# Side-chain changes in a minibinder against adenylate kinase

The target is adenylate kinase from Candidatus Babeliales.

Target sequence: MRKKAVIFLGPPGAGKGTVSALCEKEFNWKHLSTGNVCREHIQNKTDLGQEIALLIQSGNLVPDQIIMQMIEMWIVTHQSNLNGIIFDGTPRTVEQSVFVDKMLQVQFHDFETFVINFQVNPDILMDRILSRIVCSNKSCQQVYSTDAKSGLQPKEVMKCDKCDSFLSHRTDDSRETLKNRLDVYYQHEKDMLQYYKNKGVQILVINAEESIDQVFNNISKLSNS

Starting binder: MTFKEAVEFIKEHAISKNEVKLGVKDNYLTLTYDGETYELEKPAKDYTEEDFVDLIELLYEIQ

Structure prediction before any mutation:
Amino acid sequence: MRKKAVIFLGPPGAGKGTVSALCEKEFNWKHLSTGNVCREHIQNKTDLGQEIALLIQSGNLVPDQIIMQMIEMWIVTHQSNLNGIIFDGTPRTVEQSVFVDKMLQVQFHDFETFVINFQVNPDILMDRILSRIVCSNKSCQQVYSTDAKSGLQPKEVMKCDKCDSFLSHRTDDSRETLKNRLDVYYQHEKDMLQYYKNKGVQILVINAEESIDQVFNNISKLSNS
Amino acid sequence: MTFKEAVEFIKEHAISKNEVKLGVKDNYLTLTYDGETYELEKPAKDYTEEDFVDLIELLYEIQ
């Protein structure tokens, strides 16, 4: 059975987290968390961990080369105990996709690459984002949603569960402003989808409006291949 | 605003990591988002390992 390298592409709010949790539980796929890998290196005081700390303390981003090296080391350590890896958030550019593909091709030949493209109607996505309400207490600022389907509703209408303060919408989140911000994400997604198409990588399109059972069944067919 | 409050706020509102910038001012870490610069509450050298992980998750993993 070949292991799966599964690239998740989709905007925030498209259902990636829910699907990731199910795949981890049902297929023994592991979500690759750059944050948790970084935590291990920092806590264990590895050379990479010390370098990351110095970069962040100087107000600098961590270069892609260091991020990819951490990912490579993580795969070496965990590959015998998993059936697949979920790549979510990294890669997020064509350059990063090239690094990941080269790493898998050269060092981890047992992995077969797939893309899962999570699509959502832009109007539905914007409605989800605009339904966000935030605790008015500056010391709390807990985030909730007015959308009953979100699972993030407060227990009492427009009241914070933690500090009992009023919740309010963020007033500068206009639909037009939000659309412009989403265009940045979709530019990158388009380029990445074209890259994987040109490489002949199988792309499974998942519509966010589909039932979770239907989505899971489609992914199960990939897991069994 | 505390470091964790700023990170959580930006995580829930940012759509692209390109909307967020990390910097330093007078030895304090700063986050810039939506035209506002948040000077974080302690010098960069005093940040914990978990704080660095939260920054990396904000800048590299969140959609």

All structures here are computed, and each outcome reflects a predicted interface rather than a measured affinity.

## 1. Position 19

Changing E to P at binder position 19 gives a design that scores below its parent, the starting binder. The loop glutamate forms a salt bridge with target R181, which proline cannot do. The variant has no reliable pose, so that explanation is tentative. E19 stays.

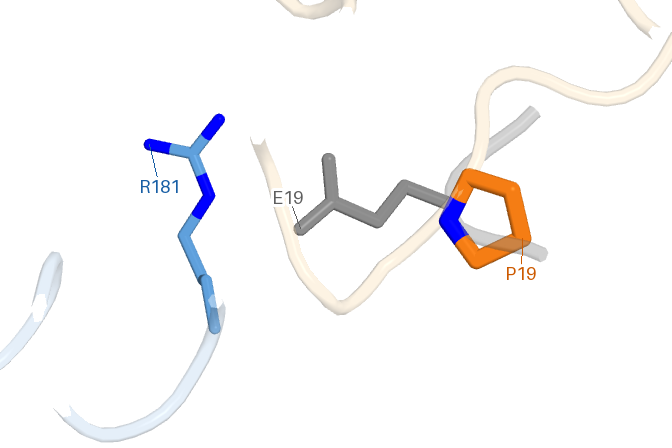
E to P at position 19 near target R181, with the variant overlaid on the parent's pose; old side chains are gray, new ones orange and target residues blue. Here and below, any dashes link polar atoms that lie close in one sampled model; the text goes by what most predictions agree on, which may be fewer bonds.

## 2. Position 5

With E to Y at position 5, the modelled interaction gets much stronger. The glutamate, in the first helix, only grazes target K138, S139 and Q141. Tyrosine packs against target V143 and L152 and hydrogen-bonds to the V143 backbone. Its ring and hydroxyl probably suit a patch that offers both nonpolar surface and an available backbone group. This design becomes the parent.

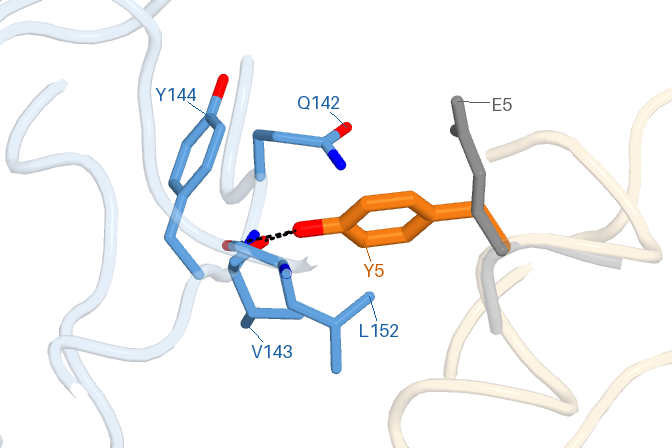
E to Y at position 5 beside target V143 and L152, with the old binder overlaid on the new pose.

## 3. Positions 27 and 52

Combining N to G at position 27 with F to L at position 52 increases predicted affinity. Loop position 27 has no stable target contact before or after. In the second helix, leucine keeps phenylalanine's packing against target A53 and Q57 but loses target I56, while binder L59 gains contact with target L61. A smaller side chain may let the helix settle differently, though neither change can be credited alone. Both carry forward.

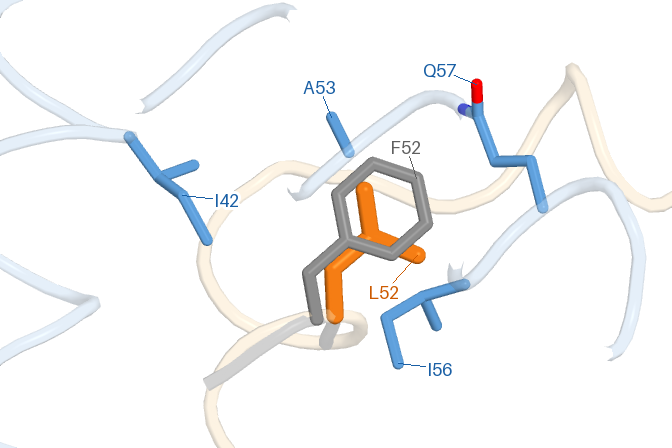
F to L at position 52 among target I42, A53, I56 and Q57.

## 4. Positions 36 and 61

The design with E to K at position 36 and E to I at position 61 scores far below the parent. E36, in the third strand, forms a salt bridge with target R170; lysine, now sharing the arginine's charge, makes no lasting contact. Position 61, in the second helix, has only marginal contacts either way. Charge reversal is a plausible cause, but it is not isolated. Neither change is kept.

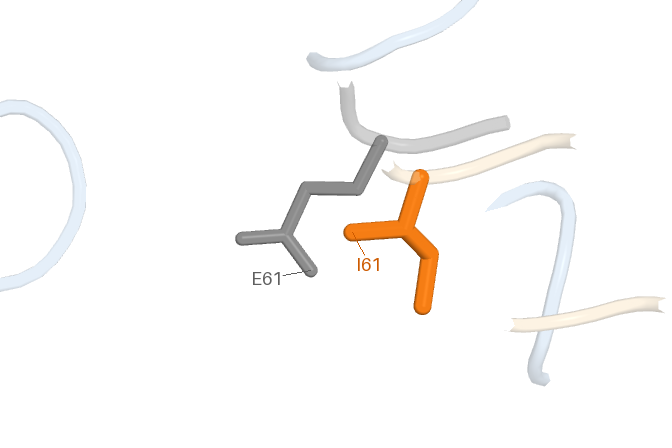
E to I at position 61, with no target residue near enough to draw.

## 5. Positions 8 and 17

Predicted affinity decreases sharply with E to V at position 8 and K to P at position 17. Valine loses the glutamate's packing against target L152, while proline, like lysine, rests against target R92. Valine is less favorable in a helix and proline restricts a loop, so either could disturb the binder's shape. The parent is retained.

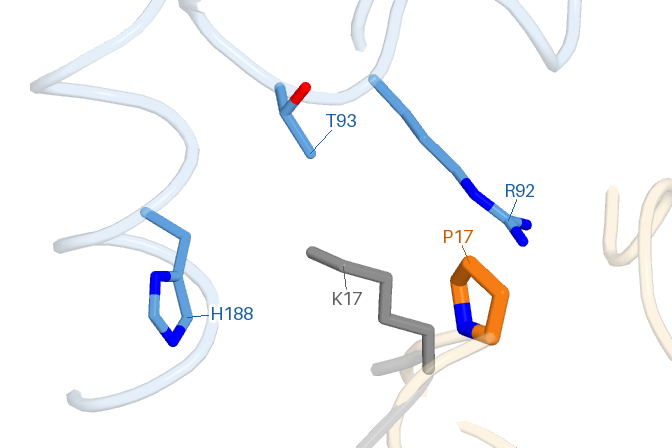
K to P at position 17 near target R92, T93 and H188.

## 6. Position 56

Changing I to A at position 56 makes the modelled interaction much weaker. From the second helix, isoleucine reaches target T34, C38 and I56; alanine reaches only C38. The methyl group probably leaves this largely nonpolar site underfilled. Isoleucine stays.

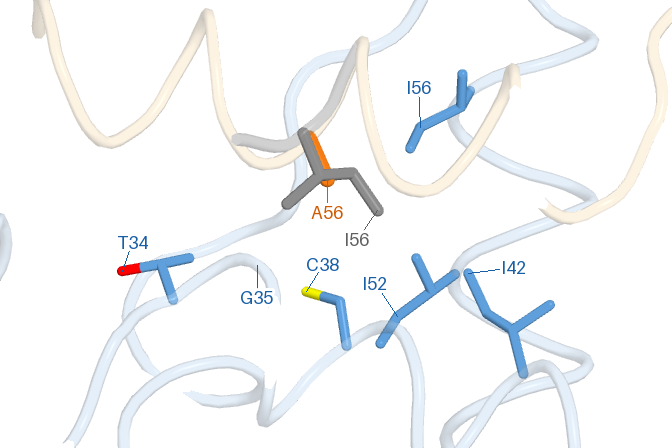
I to A at binder position 56 near target T34, C38 and I56.

## 7. Positions 22 and 53

Together, L to Y at position 22 and V to A at position 53 score above the parent. In the first strand, tyrosine preserves leucine's packing against target I56 and G59, and adds packing and a hydrogen bond to the backbone at target N60. In the second helix, alanine keeps contact with target R39 but loses G35. The added hydrogen bond is a plausible benefit, although the changes are not tested separately. Both enter the new parent.

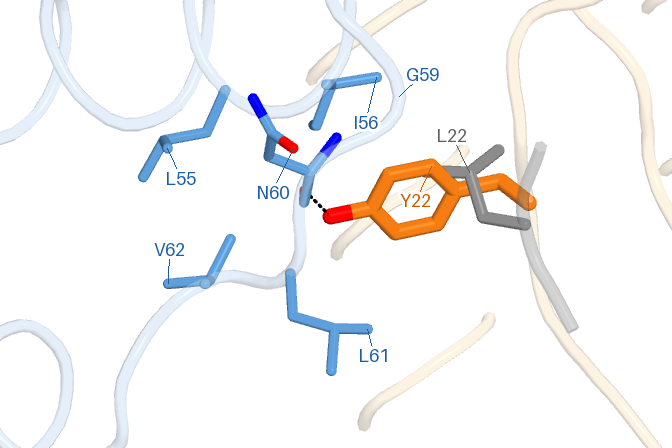
L to Y at position 22 beside target I56, G59 and N60.

## 8. Positions 12 and 13

The modelled interaction gets weaker with E to A at position 12 and H to N at position 13. E12 packs against target S150 and L152 and makes a backbone hydrogen bond to target R128. H13 hydrogen-bonds to target S131 and packs against it, R132 and S145. The smaller replacements lose all of these contacts, which suggests that this end of the first helix needs reach. Both are discarded.

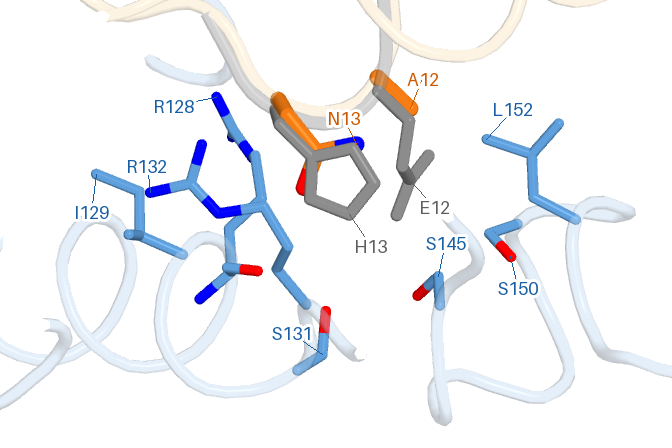
E to A at position 12 and H to N at position 13 near target R128, S131, R132 and L152.

## 9. Positions 8 and 12

Pairing E to V at position 8 with E to R at position 12 decreases predicted affinity. Valine now packs against target L152, which E8 only brushes in this parent. Arginine turns an unfavorable charge pairing with target D147 into a salt bridge, but sits near the positive target R128 and loses L152. It may simply trade one repulsion for another. The parent stands.

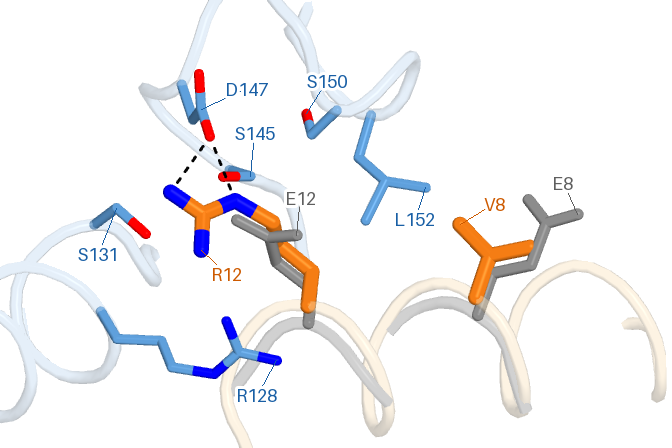
E to V at position 8 and E to R at position 12 near target R128, D147 and L152.

## 10. Positions 49 and 56

With E to N at position 49 and I to A at position 56, the design scores below the parent. In the second helix, asparagine exchanges a salt bridge with target K45 for a hydrogen bond to the target I42 backbone. Alanine only skims target C38 and I56, where isoleucine packs. Design 6 makes this lost packing the likelier cause. Neither change carries forward.

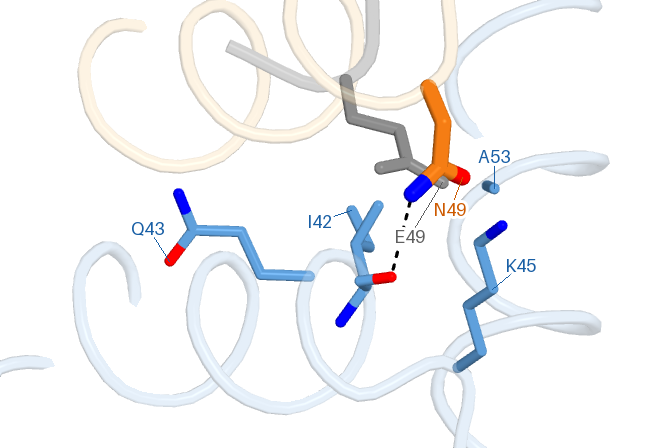
E to N at position 49 near target I42 and K45.

## 11. Position 49

On its own, E to N at position 49 leaves predicted affinity about the same. The salt bridge with target K45 again disappears, while asparagine packs against target I42 and hydrogen-bonds to its backbone. The bridge appears replaceable, which points further to position 56 in design 10. The parent keeps E49.

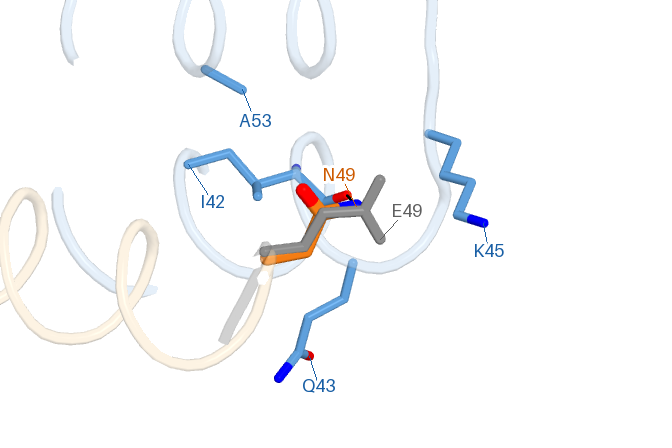
E to N at position 49 among target I42, Q43, K45 and A53.

## 12. Position 61

A change of E to Y at position 61 greatly decreases predicted affinity. Glutamate has just a glancing contact with target K16, and tyrosine finds no steady partner. Elsewhere, binder Y5 loses its contacts with target V143. The binder may shift as a whole, but the local contacts do not explain the decline. E61 remains.

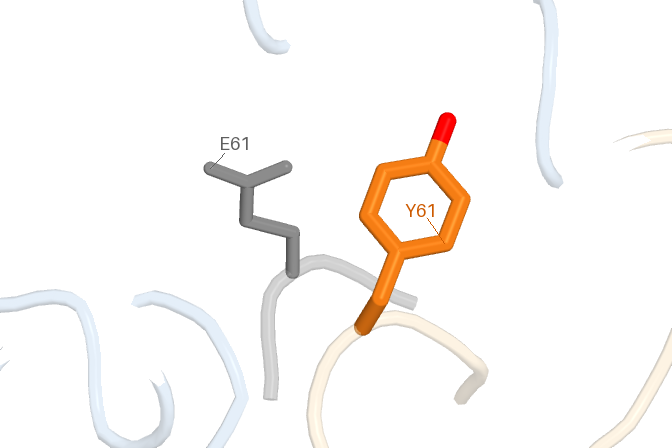
E to Y at position 61, with no target residue within drawing range.

## 13. Positions 17 and 24

Making K to P at position 17 and V to K at position 24 weakens the modelled interaction. Proline again preserves contact with target R92. In the first strand, valine covers target S58 and G59, whereas lysine touches only S58. A compact side chain may fit this turn better, but the proline could also be responsible. Both changes are dropped.

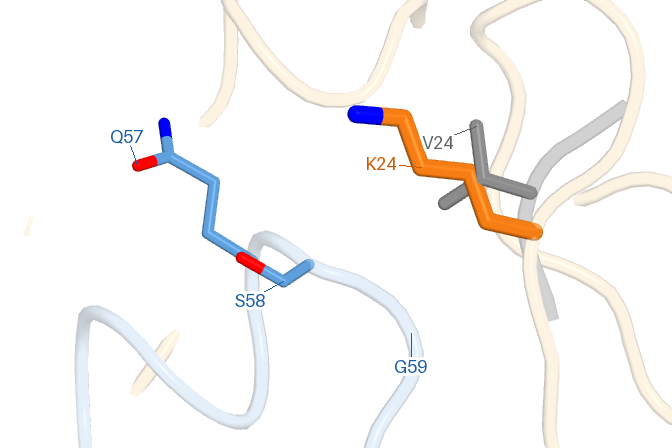
V to K at position 24 beside target Q57, S58 and G59, with the old binder overlaid on the new pose.

## 14. Positions 11 and 50

The design carrying K to D at position 11 and E to Y at position 50 scores far below the parent. Tyrosine packs against target Q43, where glutamate had only a faint contact with target R39. However, the backbone hydrogen bonds from binder positions 11 and 12 to target R128 both vanish. Aspartate may unsettle the end of the first helix, though its effect is not isolated. The parent is unchanged.

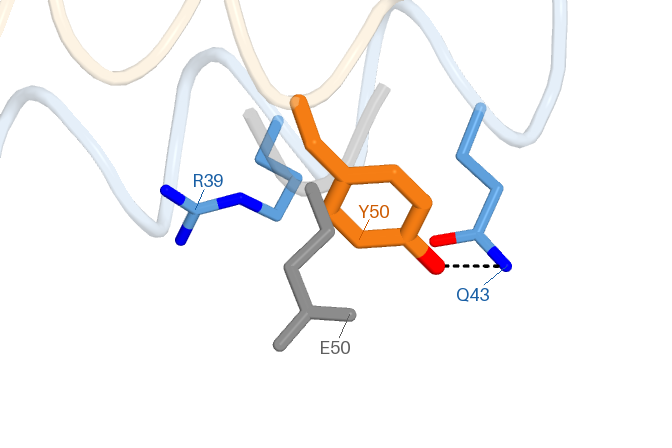
E to Y at position 50 near target R39 and Q43.

## 15. Position 44

With A to S at loop position 44, the modelled interaction gets much weaker. Serine keeps alanine's packing against target Q57 and adds a hydrogen bond to its backbone. Elsewhere, binder K11 loses target R128 and binder E12 loses target S150. Accommodating the hydroxyl may move the binder, since the local contacts alone do not account for the result. Alanine is kept.

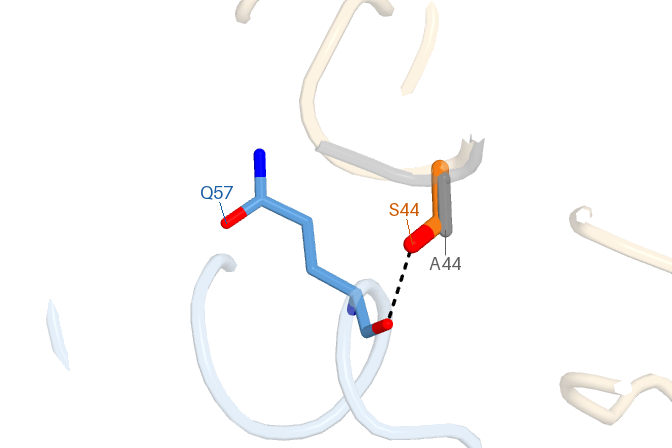
A to S at position 44 beside target Q57, with the old binder overlaid on the new pose.

## 16. Position 5

Reversing the earlier change, Y to E at position 5, decreases predicted affinity. Glutamate forms a salt bridge with target K138 but gives up the packing against target V143 and L152 and the backbone hydrogen bond. As in design 2, the tyrosine's contacts appear more valuable. Y5 stays.

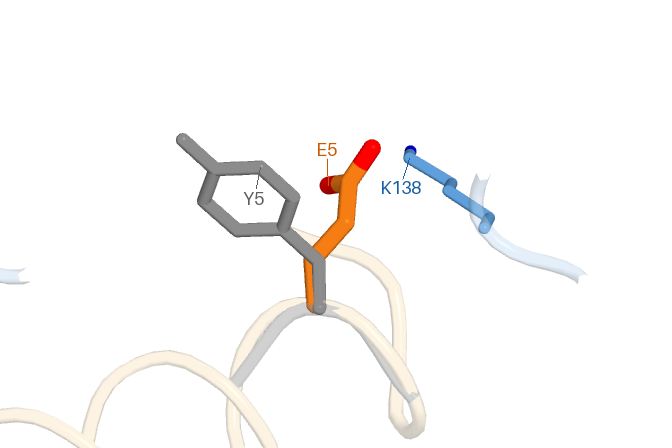
Y to E at position 5 near target K138, with the old binder overlaid on the new pose.

## 17. Position 61

Shortening E to D at position 61 yields a design that scores below the parent. Where glutamate hardly meets the target, aspartate hydrogen-bonds to target S33 and the backbones of G35 and N36. Yet binder positions 11 and 12 lose their bonds to target R128. As with tyrosine here, a shifted pose may matter more than local contacts. The change is not adopted.

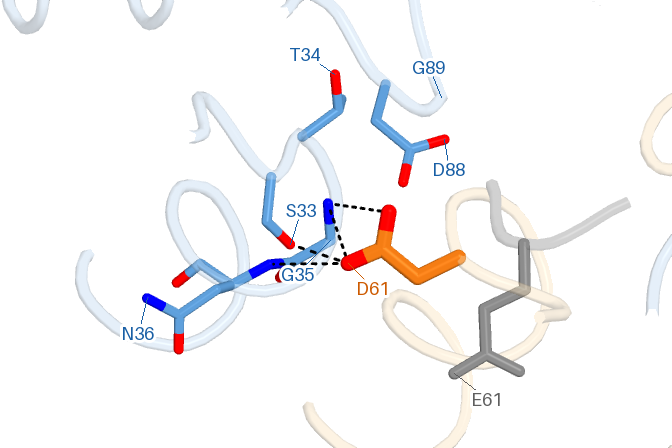
E to D at position 61 near target S33, G35 and N36.

## What the predictions favor

The best design overall is design 7, which carries Y5, Y22, G27, L52 and A53. It scores far above the starting binder, and its interface is predicted with confidence.

Final binder: MTFKYAVEFIKEHAISKNEVKYGVKDGYLTLTYDGETYELEKPAKDYTEEDLADLIELLYEIQ

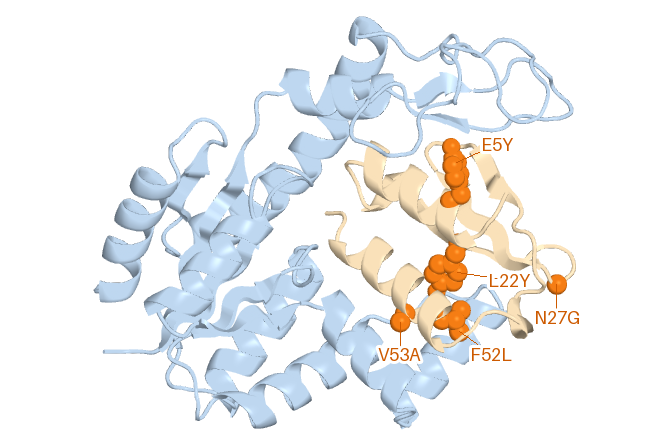
The final complex, with the target pale blue, the binder pale orange and side chains that differ from the start as orange spheres.

The predictions most clearly favor tyrosine at binder position 5, packing against target V143 and L152 while bonding to the backbone, and a substantial nonpolar side chain at binder position 56, against target C38 and I56. Binder Y22 repeats the pattern of packing plus a backbone bond at target N60, although its support, like that for L52 and A53, comes from paired changes.

The first helix also lies along target R128 to R132, where the predictions favor keeping binder K11, E12 and H13. Acidic binder residues meet the target's arginines: D34 pairs with R132, R170 and R181, and D54 and E57 with R39, though none of these three is varied. The salt bridge from binder E49 is replaceable.

The changes to avoid are alanine at binder position 56, serine at 44 and the tested replacements of E61. Proline at 17 or 19, valine at 8 and lysine at 36 are also disfavored, on less certain evidence. A new hydrogen bond or salt bridge does not by itself raise predicted affinity, and several designs that gain one lose contacts elsewhere on the target.